Mutations in a nanobody against a PASTA domain-containing protein

A glutamate set among tyrosines is the most distinctive feature of this site: an acidic side chain on a largely helical surface, with aromatic rings and a glutamine close by. The target is a PASTA domain-containing protein from Micrococcales, and the sequence shown may be one domain of it. The binder is a nanobody. Structures and outcomes alike are computed, not measured: each change in binding is a structure prediction model's judgement of that variant's interface.

Target sequence: MSLREKWADQERERQAANEERVRVREAERAKEAYKNSPVGLAETAYQNGDQFFQVEMEVSSLAGSHSSFGSSENRLVQAASTAVTLGQIEALGWHLEHAGYVFVETGSTSTNRVLATGQGVVTKGHVAGIYLFRRAGQKKI
Starting nanobody: EVQLVESGGGLVQAGGSLRLSCVASGIIISKSAMAWYRQPPGNERDWVATIGYGKTAYADSVKGRFTVSRDNAKNTLYLQMNSLEPEDTATYYCWDLRNFIWGQGTLVTVSS

The predicted pose of the binder on its target:
């Protein structure tokens, strides 16, 4: 085996090791993200024997933009499908007891209008749903 | 060592049926919430079904066509897929929600 072939093999091995390192880091990140997700928190609470589980989820967000003409718009943007997530939580052995909704303002920005007087204002925030679950009875299988 | 091994995938015509299996070792599946996910070619993994502690839940796209179940004596999770459509083409993965463990996947191809 030539020295060139040995160096090519070493580079291939180095690249494979780096790709594995990236893969492991991404997997660890995904696991932590899951643990902190509503479904992951529900699983942890169930395994802990909790009788109630409460979670906050962003239902929609208020997003806005400024145009070159100085106008602004604010709109609610659906964050994620909470209905799917609630169904997944109930499948884990929970029953949805109560839901409450609040708007959480996180800030605003303003800019001068190009063709008109005054300022355009962009409000930032979101609607949070607060969901209380009760441990459902476990049926025999 | 915890392992999940999916099987039962293959090529099937639209309208057909397949039954996927996920054999577990190193864990007791009756003590875990289990799920099926699928990854269509070139897309992200999508949730299909969950079987928890006496309850099941399904994605709207598969409700009424797919059934998740488990056989605790065989430590095996099943996904019965009926009335298959070309949009069901994907690699199907078994997931252990408690232990954060994925299987290797089994490919399902539904031809029109």
């Amino acid at each position: 085996m030539s020295l060139r072939e040995k160096w090519a093999d070493q580079e291939r091995e180095r690249q494979a090791a780096n790709e594995e390192r990236v893969r492991v880091r991404e997997a660890e990140r995904a696991k932590e993200a899951y643990k902190n997700s509503p479904v992951g928190l529900a699983e942890t609470a169930y395994q802990n024997g909790d009788q109630f589980f409460q979670v906050e989820m962003e239902v929609s967000s208020l997003a806005g933009s400024h145009s070159s003409f100085g106008s602004s718009e604010n709109r609610l943007v659906q964050a994620a499908s909470t209905a799917v997530t609630l169904g997944q939580i109930e499948a884990l052995g929970w029953h949805l007891e109560h839901a409450g909704y609040v708007f959480v303002e996180t800030g605003s920005t303003s800019t001068n209008r190009v063709l008109a007087t005054g300022q355009g204002v962009v409000t930032k925030g979101h609607v949070a749903g607060i969901y209380l679950f009760r441990r459902a009875g476990q049926k025999k299988i | 060592e915890v392992q999940l091994v999916e099987s039962g995938g293959g090529l099937v015509q639209a309208g057909g049926s397949l039954r996927l299996s996920c054999v577990a070792s190193g864990i007791i599946i009756s003590k875990s919430a289990m799920a099926w996910y699928r990854q269509p070619p070139g897309n992200e993994r999508d949730w299909v079904a969950t079987i928890g502690y006496g309850k099941t839940a399904y994605a709207d796209s598969v409700k009424g066509r797919f059934t998740v179940s488990r056989d605790n004596a065989k430590n095996t999770l099943y996904l019965q897929m009926n009335s298959l459509e070309p949009e069901d083409t994907a690699t199907y993965y078994c997931w252990d929600l408690r232990n954060f463990i994925w299987g290797q996947g089994t490919l399902v191809t539904v031809s029109s």

Residues are numbered sequentially along each chain. The glutamate is target E43, near target Y34, Y46 and Q47. In the starting model, binder Y53 in CDR2 hydrogen-bonds to E43 and Q47 and rests on Y46 and L92. Binder T50 and K55 lie against target A91, and framework W47 covers V84 and Q88. From CDR3, W95 and F100 meet target Y34, F100 also reaches A30 and K31, and R98 lies along Q47. This design is the first parent.

1. The first variant carries T56Q, a mutation in CDR2. It comes out level with the parent in the prediction, so the parent stays. Binder T56 makes only marginal contact with target A91, and Q56 does no more. The neighboring K55 gains a salt bridge with target E90, but this brings no predicted benefit. Position 56 probably lies too far out for a longer polar side chain to matter.

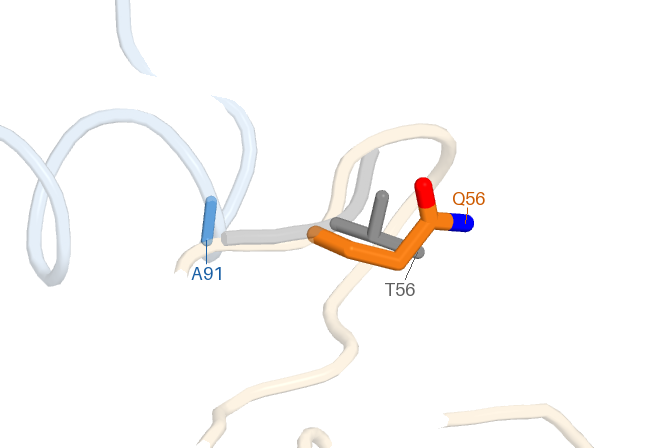
Close-up of T56Q beside target A91, with the old side chain in gray, the new one in orange and the target in blue. Only one of the repeated predictions is pictured each time, with dashes for its possible hydrogen bonds; the text goes by what most predictions agree on, which may be fewer bonds.

2. R98N changes a CDR3 residue. A large predicted loss follows, and the parent is kept. In the parent, the long side chain of R98 lies along target Q47. For N98 the model settles on no reliable placement, so there are no new contacts from which to explain the result. Asparagine is shorter and uncharged, but which of these differences matters cannot be read here.

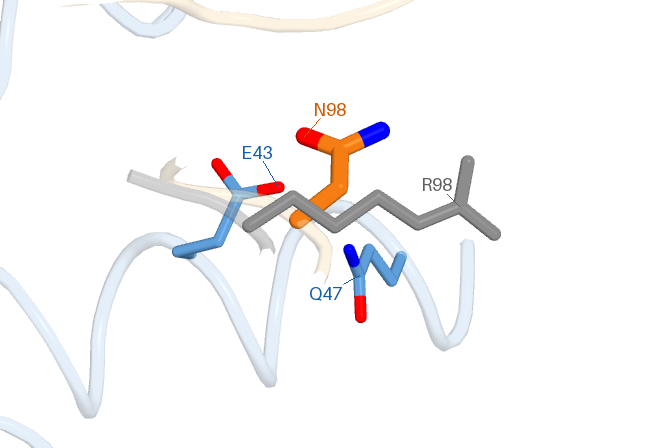
Close-up of R98N with target E43 and Q47.

3. R98S is made at the same position, on the same parent. The variant is predicted to bind more weakly, and the parent stands. S98 gives up the contact of R98 with target Q47 and forms a hydrogen bond to target E43 instead. Serine is much smaller than arginine, so the likely cost is covered surface that one new hydrogen bond does not repay.

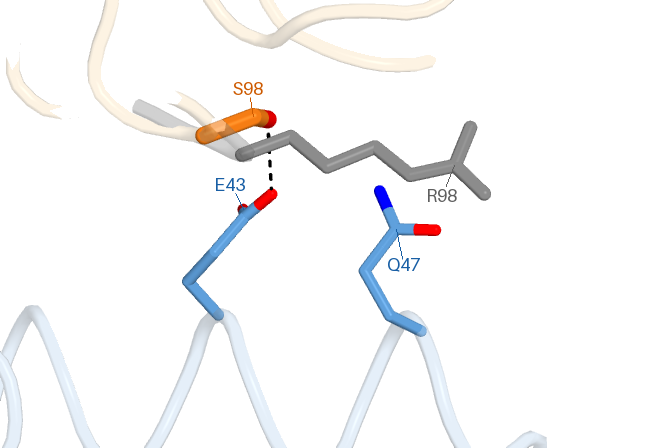
Close-up of R98S with target E43 and Q47.

4. Y53F removes a single hydroxyl group from the CDR2 tyrosine. The variant falls far behind in the prediction and is not carried forward. In the parent, Y53 hydrogen-bonds to target E43 and Q47 while its ring rests on Y46 and L92. F53 keeps the ring, but its side chain cannot hydrogen-bond, and the model finds no trustworthy pose for it. Leaving polar E43 and Q47 without that partner is a plausible cause.

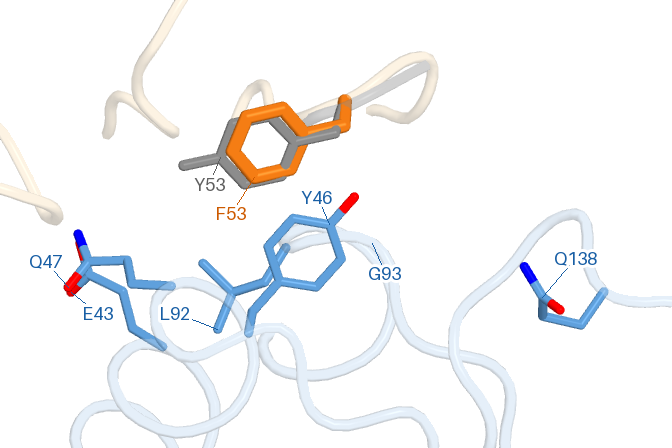
Close-up of Y53F with target E43, Y46, Q47, L92, G93 and Q138.

5. Y53W places a larger aromatic residue at the same position. It too is predicted to diminish binding by a wide margin, and the parent remains. Once more the placement is unreliable, so the fate of the tyrosine's contacts with target E43, Q47, Y46 and L92 cannot be followed. Tryptophan does have a polar N–H, so here the extra bulk is the likelier problem.

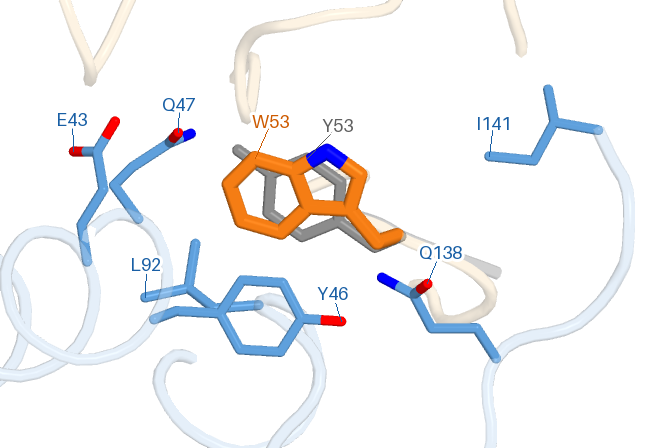
Close-up of Y53W with target E43, Y46, Q47, L92, Q138 and I141.

6. Y53H puts a smaller, polar aromatic ring at position 53. This variant comes out ahead in the prediction and becomes the new parent. H53 keeps the hydrogen bond to target E43 and the contacts with Y46 and L92, and also lies against E43, while the hydrogen bond to Q47 is lost. Elsewhere, the backbone of binder K31 now hydrogen-bonds to target Q47, and W95 hydrogen-bonds to target Y34. L97 exchanges its backbone hydrogen bond to Y34 for side-chain contact, and F100 leaves A30. Histidine probably suits this spot because it pairs a compact ring with a polar edge that can face an acid.

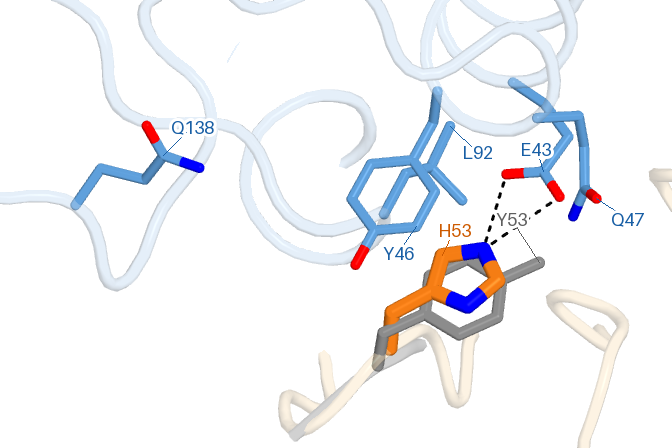
Close-up of Y53H with target E43, Y46, Q47, L92 and Q138.

7. R98N returns, now on the parent that carries H53. This time the prediction shows no real difference, and the parent is retained. R98 in this parent both hydrogen-bonds to target Q47 and lies against it. N98 loses the hydrogen bond but touches E43 as well as Q47, which may balance the exchange. The same mutation gave a large predicted loss on the earlier parent, so its effect depends on the surrounding interface.

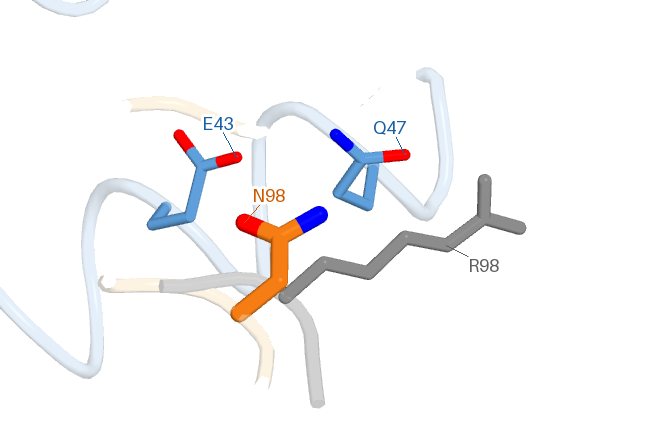
Close-up of R98N, on the parent with H53, beside target E43 and Q47.

8. I101V trims one carbon from a side chain late in CDR3. Predicted binding is unchanged, and the parent stays. I101 only grazes target K31, and V101 has no lasting contact with the target. With so little contact to begin with, a slightly smaller hydrophobic residue has little to lose.

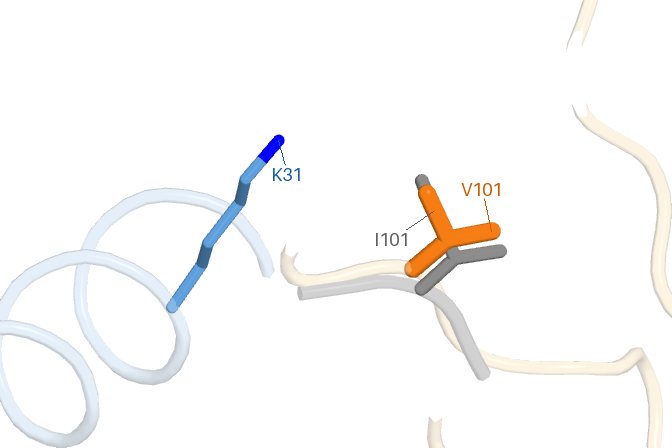
Close-up of I101V with target K31.

9. F100D exchanges a large hydrophobic CDR3 residue for a small acidic one. The outcome is a predicted loss, and the parent is kept. F100 lies across target K31, Y34 and K35, whereas D100 touches only Y34 and forms no salt bridge with either lysine. Binder W95 also loses its hydrogen bond to Y34, and L97 its contact there. New hydrogen bonds from binder Y37 to Q88, and between the backbones of G52 and A91 and of H53 and L92, do not make up the difference. The likeliest reason is that a short, charged side chain covers this surface poorly.

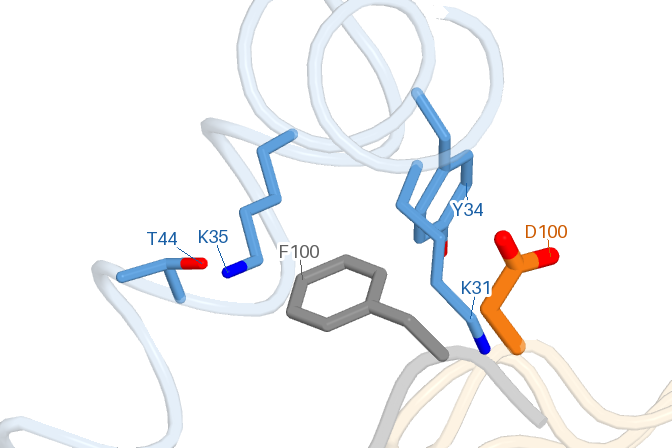
Close-up of F100D with target K31, Y34, K35 and T44.

10. F100L keeps position 100 hydrophobic but removes the ring. The variant is predicted to bind more tightly, and it becomes the new parent. L100 rests on target K31 and K35, and its backbone hydrogen-bonds to K31; the contact that F100 made with Y34 is no longer seen. Leucine is compact and flexible, and may settle well against the carbon chains of the two lysines.

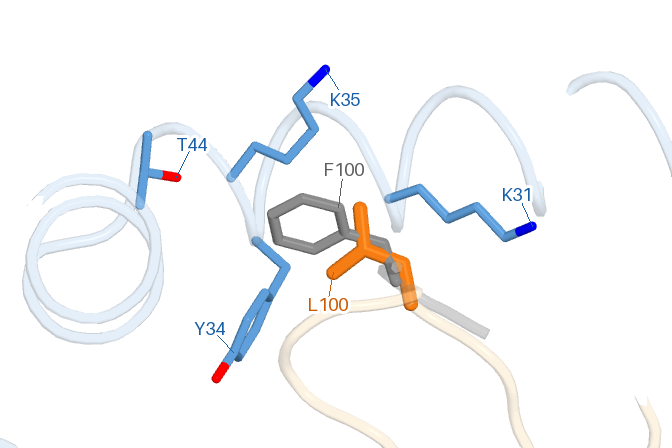
Close-up of F100L with target K31, Y34, K35 and T44.

11. I28D introduces a negative charge in CDR1. It scores level with the parent in the prediction, and nothing is carried forward. Neither I28 nor D28 has a lasting contact with the target, so even this drastic change of character has little to act on.

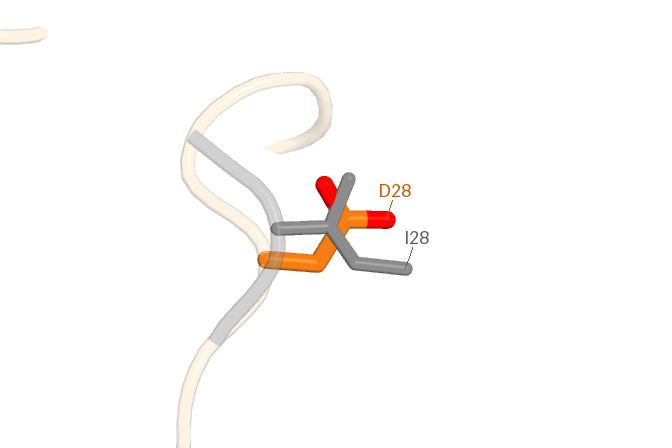
Close-up of I28D, with no target residue close enough to be drawn.

12. K31G strips the side chain from a CDR1 lysine of the binder. Predicted binding holds steady, and the parent is unchanged. The binder's K31 meets target Q47 through a backbone hydrogen bond, and G31 makes the same one. The lysine side chain has no part in that bond, which probably explains why it can be removed.

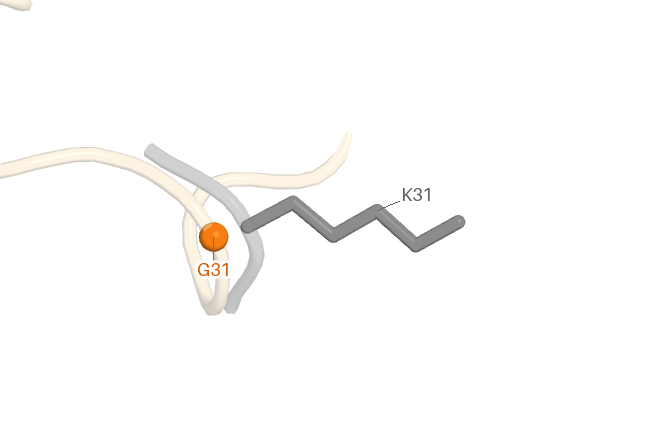
Close-up of K31G in the binder, with no target residue close enough to be drawn.

13. A57S adds one hydroxyl group in CDR2. The variant comes out behind in the prediction, and the parent stays. Position 57 itself hardly changes: A57 skims target G87 and A91, and S57 skims these and Q88. The larger differences lie elsewhere. Lost are the hydrogen bonds from the backbone of binder K31 to Q47, from H53 to E43, and from the backbone of L100 to target K31. Binder W95 now lies against target K31, and W102 contacts A27 and hydrogen-bonds to its backbone. The lost hydrogen bonds fit the weaker prediction, but the contacts do not show why so small a mutation should cause them.

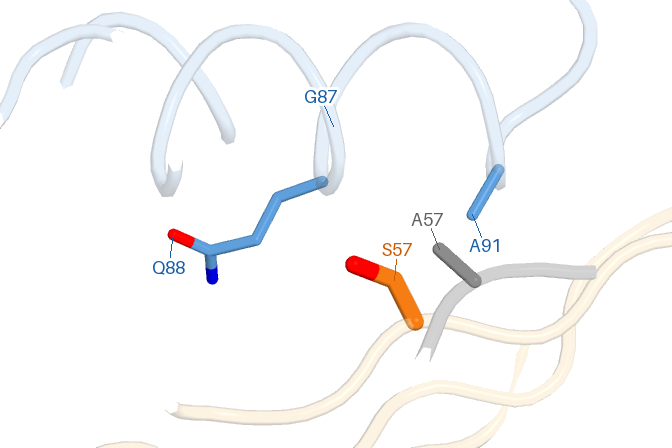
Close-up of A57S with target G87, Q88 and A91.

14. L97I swaps one CDR3 aliphatic residue for another of equal size, branched closer to the backbone. The prediction shows a gain, and this variant becomes the new parent. L97 lies against target Y34 and L92; I97 keeps Y34 but touches E43 in place of L92. Next to it, R98 now reaches E43 as well. The difference in side-chain shape is the probable cause, since size and polarity hardly change.

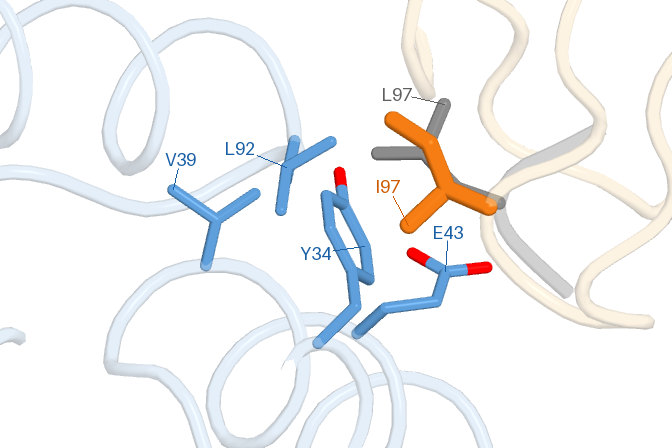
Close-up of L97I with target Y34, V39, E43 and L92.

15. K31R replaces the CDR1 lysine of the binder with another positively charged residue. The prediction separates it from the parent by nothing meaningful, so the parent stands. The backbone hydrogen bond to target Q47 is the same with R31, and binder A33 gains contact with L92. As the side chain at position 31 takes no part in that bond, its identity probably matters little.

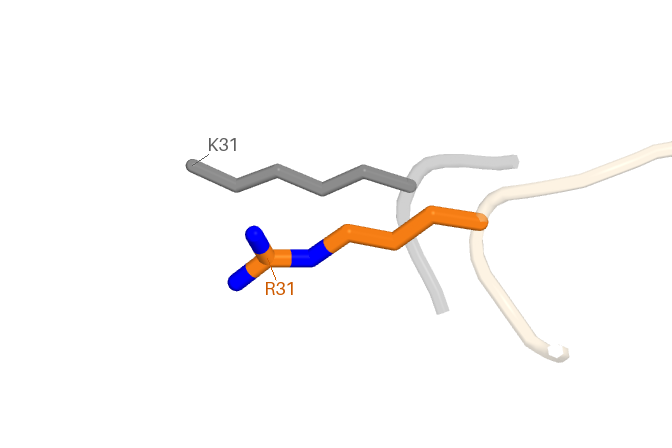
Close-up of K31R in the binder, with no target residue close enough to be drawn.

The best design overall is therefore the parent that emerged from variant 14, which combines Y53H, F100L and L97I. It is predicted to bind far more tightly than the starting nanobody, and its modelled interface is a confident one.

Final nanobody: EVQLVESGGGLVQAGGSLRLSCVASGIIISKSAMAWYRQPPGNERDWVATIGHGKTAYADSVKGRFTVSRDNAKNTLYLQMNSLEPEDTATYYCWDIRNLIWGQGTLVTVSS

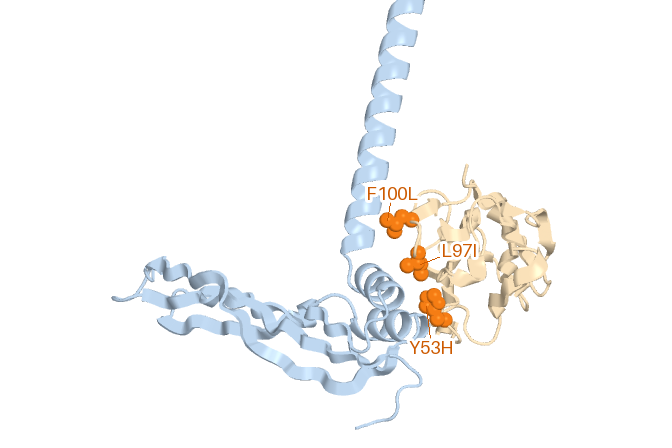
The whole final complex, with the target in pale blue, the binder in pale orange and the side chains that differ from the start as orange spheres.

What this target wants from a binder, as far as the predictions go, is a compact polar ring facing E43 and well-shaped aliphatic side chains beside it. At position 53 they favor histidine over tyrosine, and disfavor both phenylalanine, which lacks a polar group, and the bulkier tryptophan. At position 100 they favor leucine against target K31, Y34 and K35; phenylalanine is weaker and aspartate weaker still. At position 97, isoleucine is preferred to leucine against Y34 and E43. Arginine is the safest choice tried at position 98, where it reaches E43 and Q47: serine is predicted to cost binding, while the effect of asparagine depends on the parent. Position 57 is best left as alanine. W47, T50, K55 and W95 also contact the target in the final model, but they were never varied, so their importance is untested. Binder K31 contributes through its backbone and tolerates glycine or arginine, and positions 28, 56 and 101 appear equally forgiving of the single change tried at each. The main things to avoid are losing the polar group or adding bulk at 53, and placing a short acidic side chain at 100.